# Editing a minibinder against a bacterial GIY-YIG protein

The target was a bacterial GIY-YIG domain-containing protein, possibly just one domain of it. The site was mostly helical and rich in lysine and arginine.

Target sequence: MSWVCYLLRCADDTLYCGITNDMEKRLAAHNAGEGAKYTRGRLPVSVVYRENCADKSAALKRELKIKRLPRCRKDALLQR

Starting binder, 76 residues: QNLDEFDEEEFDSLSAAQKKLFLDEYEKFKDRPDDLYVRLEREGLPGDPDEWIRPIYEREAKKFLREVWRKIAARQ

Modelled complex:
Amino acid sequence: MSWVCYLLRCADDTLYCGITNDMEKRLAAHNAGEGAKYTRGRLPVSVVYRENCADKSAALKRELKIKRLPRCRKDALLQR
Amino acid sequence: QNLDEFDEEEFDSLSAAQKKLFLDEYEKFKDRPDDLYVRLEREGLPGDPDEWIRPIYEREAKKFLREVWRKIAARQ
């Protein structure tokens, strides 16, 4: 399975960044309330951005960068 | 050699075992800033999560980087 870095849009319109090697399984886990504590309080969530990564290390590097971005810069990623 | 900042070239130079250690510690860390925000929200923290989570994430990421680099050095 390939690694991705993704953004979820939560029910309150906030964004959550994560990484996974199985996007379909991870999204289903979030919406089942089995994901992060942050998303459990803001369901349902939907994938609004994903980026393929060569491996887990590459995904980690992207997650560190994206989680540090202010909201306006995360919004810019969605328009690509 | 700033232990509070992520250096991609230094990470890329790690052995496979050292990268595994880094990645395992990262998994323990990655949700901690969001979990801290959720706790503060329960205590009545006002405002936009996007505005309040980022400073928390920055602080917690620096702590994580400092600790994980120390663990890697100790396992040499």

Every structure and outcome here was computed, and none was measured at the bench.

Initially, the binder's N-terminal loop and first two helices put aromatic side chains around target L60, K61 and L64. Helix 2 continued past target K37 and Y38, while helix 3 reached target R68 and R71. Each mutant was made from the incumbent, the best design so far, and compared with it. All edits refer to the binder.

## Mutant 1: E8Q/E41W/P49T

Here's what E8Q/E41W/P49T did to this binder: it lowered predicted affinity sharply. Binder E8 and E41 had formed salt bridges with target K65 and R42, and binder P49 had rested against target T14 and Y38. The mutant could not be placed reliably, so its contacts were unknown. Removing two acids facing a basic site was a plausible cause, but losing the proline could also have mattered. The starting design stayed.

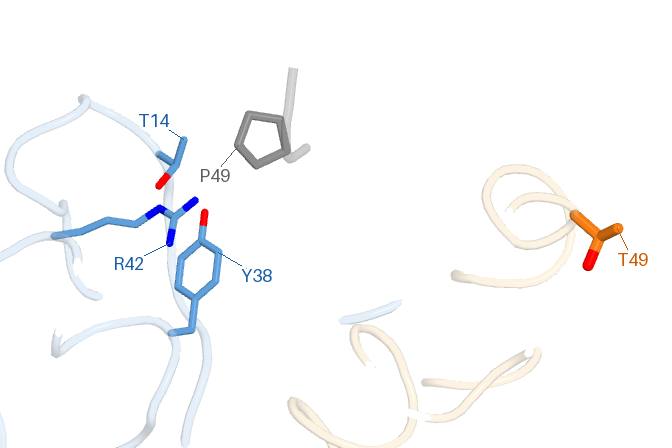
P49T, with the mutant laid onto the earlier pose, showing the old side chain in gray, the new one in orange, and target T14, Y38 and R42 in blue. These views use one predicted model apiece and draw its polar contacts as dashes; a bond that most other predictions lack is treated as absent in the text.

## Mutant 2: D31E/P33L/D35E/R54H

The model's output for D31E/P33L/D35E/R54H was impaired binding. Binder E35 gained a salt bridge to target K37, and binder H54 hydrogen-bonded to the backbone of target R68. However, D31E gave up a hydrogen bond to target Y16, and binder E27 and D34 lost their salt bridges to target K56 and K67. Binder position 33 stayed off the interface. The losses may have outweighed the gains, and the edits were dropped.

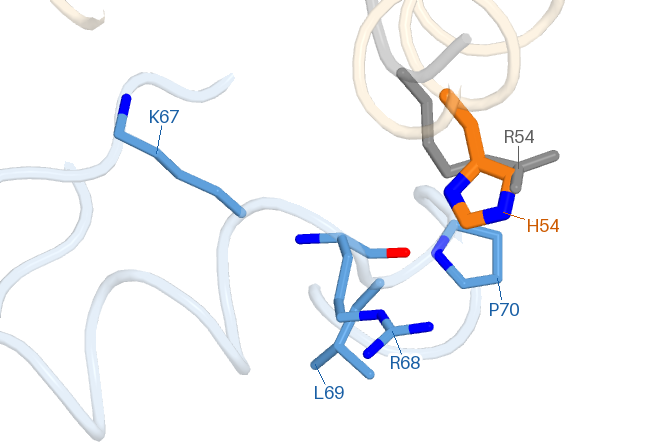
R54H beside target K67, R68, L69 and P70.

## Mutant 3: K19N/Y37D/V38I

With K19N/Y37D/V38I, the binder ranked far below the incumbent in predicted binding. Binder Y37 and V38 had both leaned on target Y38. Their replacements met target K37 instead, the isoleucine only faintly, while binder position 19 remained marginal. Trading an aromatic ring for a short acid probably removed useful cover from the target's tyrosine, though that edit was not isolated. Nothing was kept.

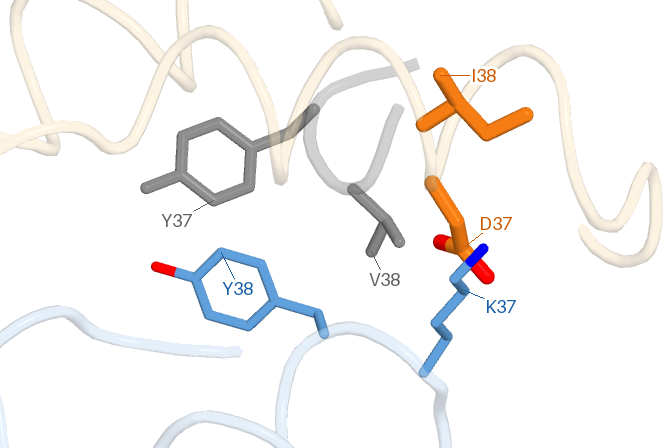
Y37D/V38I near target K37 and Y38, with the old binder laid onto the new pose.

## Mutant 4: F6A/F22V/Y26K

When F6A/F22V/Y26K was modeled, the complex was severely destabilized. The three original rings had together covered target L60, K61 and L64, and binder Y26 had hydrogen-bonded to target E63. No trustworthy bound arrangement emerged. Exposed leucines suit large nonpolar partners, so shrinking two rings and replacing the third with a charge likely dismantled a hydrophobic anchor. The incumbent stood.

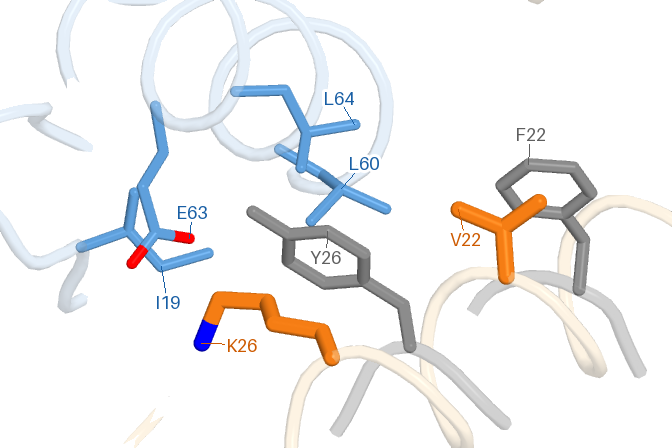
Y26K and F22V with target I19, L60, E63 and L64.

## Mutant 5: R54P/A61L

What R54P/A61L did was raise predicted affinity. Binder A61 had made no lasting contact, whereas leucine reached target L64. Binder R54 had lain against target R68 and P70, and proline settled against target R68 and L69. Binder D50 also gained contact with target T14 and a hydrogen bond to the backbone of target L15.

Proline often disrupts helices, but here it may have fitted snugly while removing a positive charge beside a target arginine. The leucine plausibly extended the hydrophobic patch. Either could have been responsible, and both entered the new incumbent.

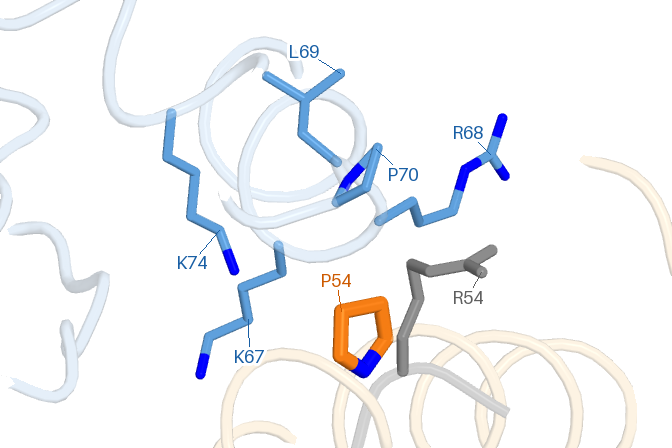
R54P among target K67, R68, L69, P70 and K74.

## Mutant 6: L23F/V38I/Y57F

For L23F/V38I/Y57F, the model returned improved binding. Binder F23 touched target K56 as well as L60, and binder I38 spanned target K37 and Y38, where valine had reached only the latter. Binder F57 retained the tyrosine's contacts with target L64, K67 and R68, suggesting the hydroxyl was dispensable.

Broader nonpolar contact may have compensated for the salt bridges lost by binder E27 and D34. All three edits were carried forward, and V38I now looked a less likely culprit in mutant 3.

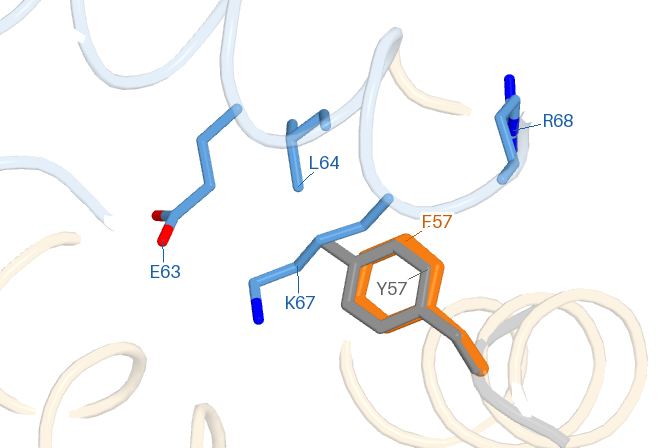
Y57F with target E63, L64, K67 and R68.

## Mutant 7: E51D/P54A/R75L

With E51D/P54A/R75L, the design was predicted to rank below the incumbent as a binder. Binder A54 kept contact with target R68 but not L69. E51D ended a glancing contact with target R71, and binder position 75 remained unengaged. Target Y38 gained binder Y37 but lost binder I38 and P49. With several possible causes for the decline, none could be singled out. The edits were discarded.

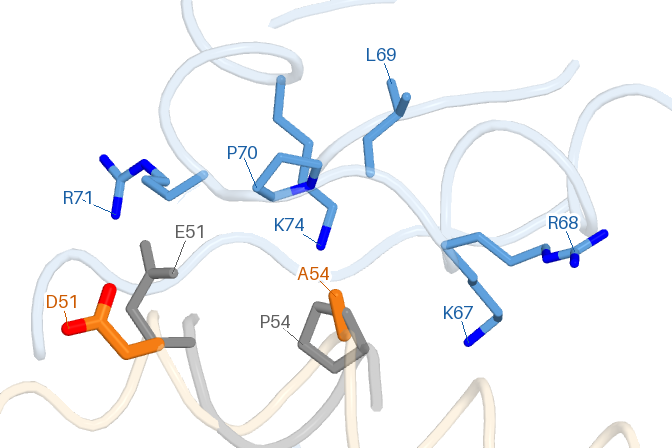
P54A and E51D near target R68, L69, P70 and R71.

## Mutant 8: K28R/E51D/P54A

Modeling K28R/E51D/P54A gave a less stable complex. Binder position 28 had no steady target partner before or after. Alanine again fell short of target L69, and the packing around target Y38 shifted in the same way. That pointed toward the two edits shared with mutant 7, without separating them. The incumbent remained.

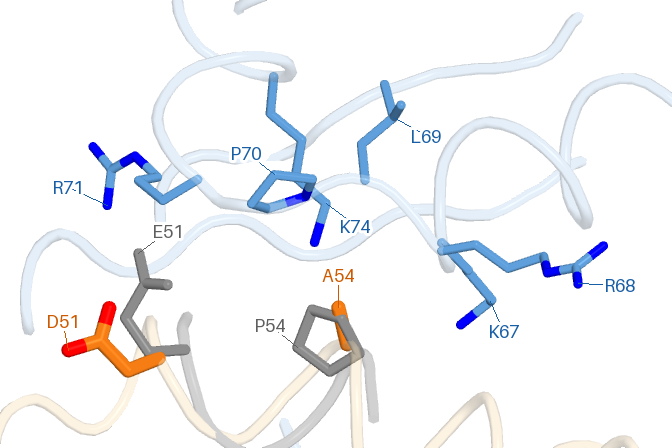
P54A and E51D alongside target K67 through R71 and K74.

## Mutant 9: K20Q/P54A

Here's what K20Q/P54A did: it lowered computed affinity. Binder position 20 lay outside the interface, while binder A54 once more missed target L69. Binder D50 also lost its hold on target T14 and L15. Since the decline recurred without E51D, removing the proline became the leading explanation. Neither edit was retained.

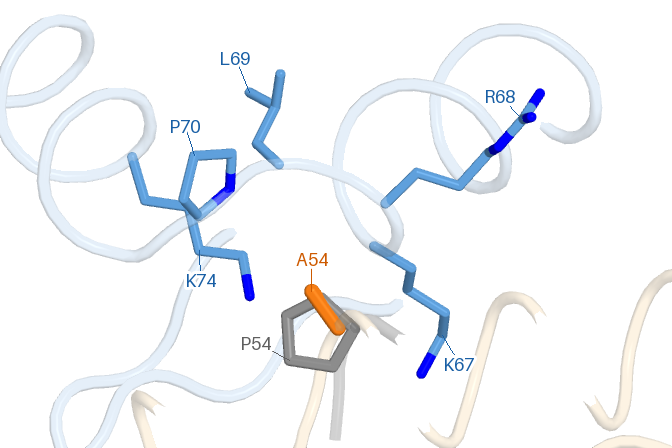
P54A facing target K67, R68, L69, P70 and K74.

## Mutant 10: E10Y/E27D/P33M/E51D

The prediction for E10Y/E27D/P33M/E51D was improved binding. Direct contacts did not explain it: binder positions 10, 27 and 33 had no persistent ones, and position 51 only grazed target R71 either way.

Elsewhere, binder K30 gained a salt bridge to target E63 and binder D31 one to target K37, although binder I38 and P49 slipped off target Y38. Replacing the proline in helix 2 might have let that helix adjust, but P33L had been part of the weaker-modeled mutant 2, so this remained a guess. This mutant became the incumbent.

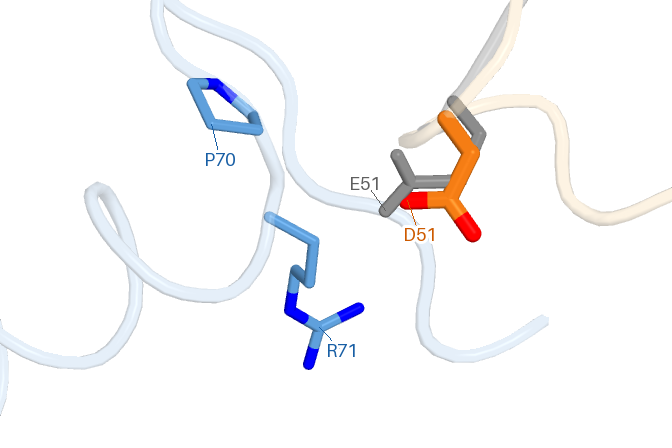
E51D near target P70 and R71.

## Mutant 11: K19R/F22P/F23W

With K19R/F22P/F23W, expected binding fell far below the incumbent's. F22P removed a contact with target L60, and binder W23 kept that leucine but lost target K56. K19R ended a faint touch on target S57. Binder F11 also came away from target S57 and L60, and binder Y26 stopped packing against target E63. Proline probably both removed a useful ring and distorted helix 2, although the bulky tryptophan could have contributed. The edits were dropped.

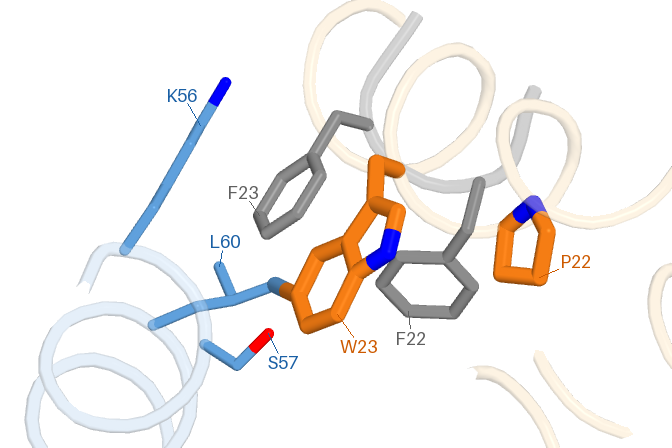
F23W and F22P with target K56, S57 and L60.

## Mutant 12: R32M/P54A/V68I

When R32M/P54A/V68I was modeled, the complex was destabilized. Binder positions 32 and 68 made no steady target contact in either form. Where proline had nestled against target R68 and L69, alanine merely brushed that stretch, and binder D31 lost its salt bridge to target K37. This fitted the earlier P54A results, and the incumbent held.

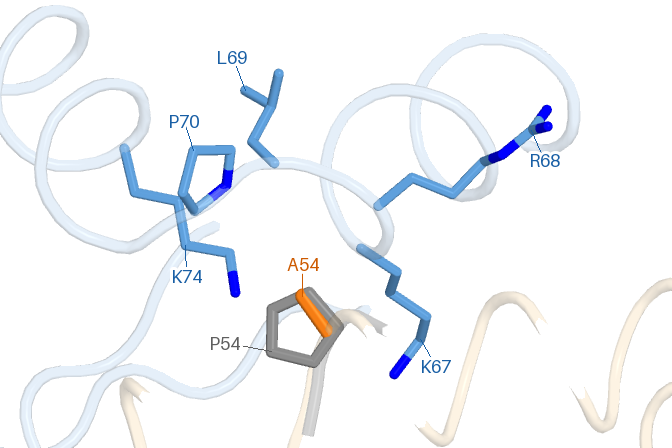
P54A beside target K67 through P70 and K74.

## Mutant 13: F6T/F11Y/P54L/F57W

The effect of F6T/F11Y/P54L/F57W was a large drop in predicted affinity. F6T gave up contacts with target L60, K61 and L64, and F57W kept target K67 but lost R68. Binder E8 also lost its salt bridge to target K65. Binder Y11 added a hydrogen bond to target S57 and binder L54 reached target P70, but these gains were evidently insufficient. As in mutant 4, losing binder F6 was a reasonable suspect among several. Nothing was carried forward.

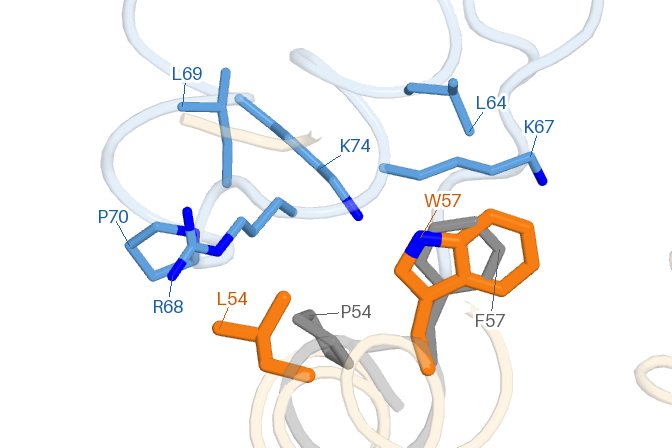
P54L and F57W with target L64, K67, R68, L69 and P70.

## Mutant 14: P54A/K62A

Model output for P54A/K62A showed impaired binding. Binder position 62 had no regular target partner, and the only contact lost was between binder position 54 and target L69. This was particularly clean support for the proline, although K62A could have acted indirectly. The incumbent was unchanged.

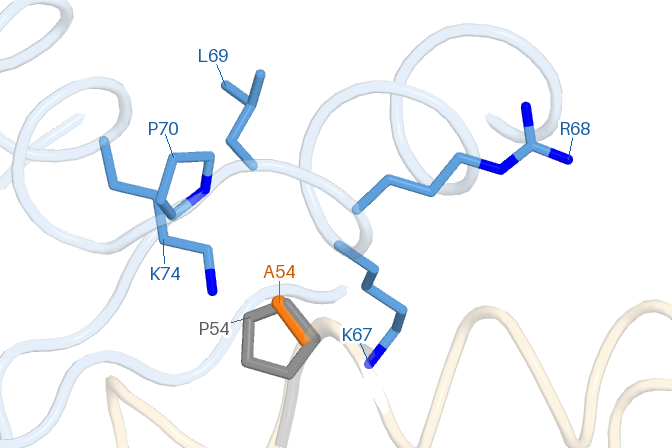
P54A with target R68, L69 and their neighbors.

## Mutant 15: D31E/E41G/D48N

With D31E/E41G/D48N, the binder ranked roughly alongside the incumbent in modeled binding. D31E reduced a salt bridge with target K37 to a passing touch, and binder position 48 still only skimmed target T14. E41G removed a salt bridge to target R42, but also a like-charge encounter with target D12, so those effects may have canceled. Neither bridge seemed essential here. The incumbent was kept.

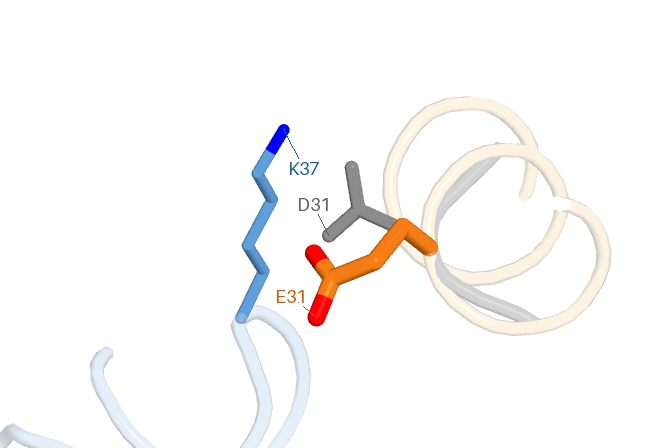
D31E next to target K37.

## Mutant 16: D31E/P54A

Once D31E/P54A was modeled, the complex came out less stable. Binder E31 let go of target K37, and binder A54 made only fleeting contact with target K67, R68 and L69. Because D31E had been tolerated in mutant 15, P54A was the likelier cause. Both edits were discarded.

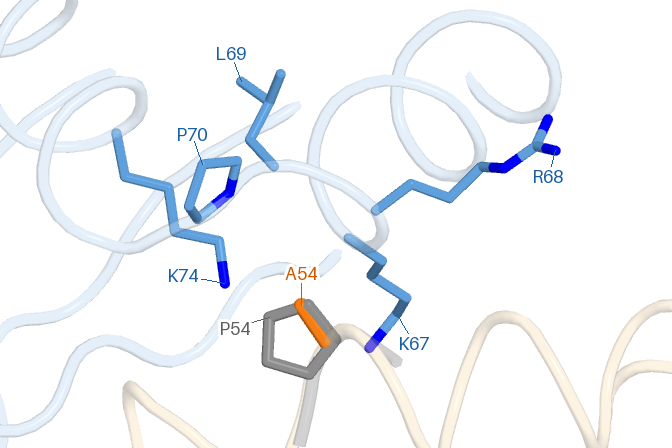
P54A shown with target K67, R68, L69, P70 and K74.

## The final design

The best design was mutant 10, which carried E10Y/L23F/E27D/P33M/V38I/E51D/R54P/Y57F/A61L. It was predicted to bind far better than the start, with a confidently modeled interface.

Final sequence: QNLDEFDEEYFDSLSAAQKKLFFDEYDKFKDRMDDLYIRLEREGLPGDPDDWIPPIFERELKKFLREVWRKIAARQ

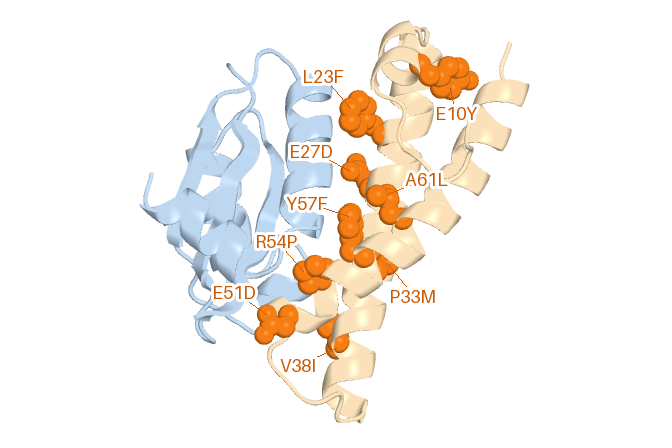
The final complex, with the target in pale blue, the binder in pale orange, and side chains that differ from the start as orange spheres.

## What this target wants from a binder

The predictions favored broad hydrophobic cover over target L60 and L64, supplied by binder F6, F11, F22, F23, Y26 and L61. Every mutant that removed a ring at binder position 6 or 22 fared far worse, always in combination with other edits.

Along target K67 to L69, they favored binder F57 and P54. All six mutants containing P54A lost predicted affinity, making it the most consistently implicated edit. Around target K37 and Y38, the preferred design had an aromatic at binder position 37 and a branched hydrophobe at 38.

Binder acids E8, D12, D35, D50 and E58 complemented the target's basic side chains, while binder K30 paired with target E63. Some salt bridges looked expendable, including those from binder D31 and E41. Overall, the predictions favored keeping the nonpolar packing intact and avoiding small or charged replacements for the interface rings, proline at binder position 22, and alanine at 54.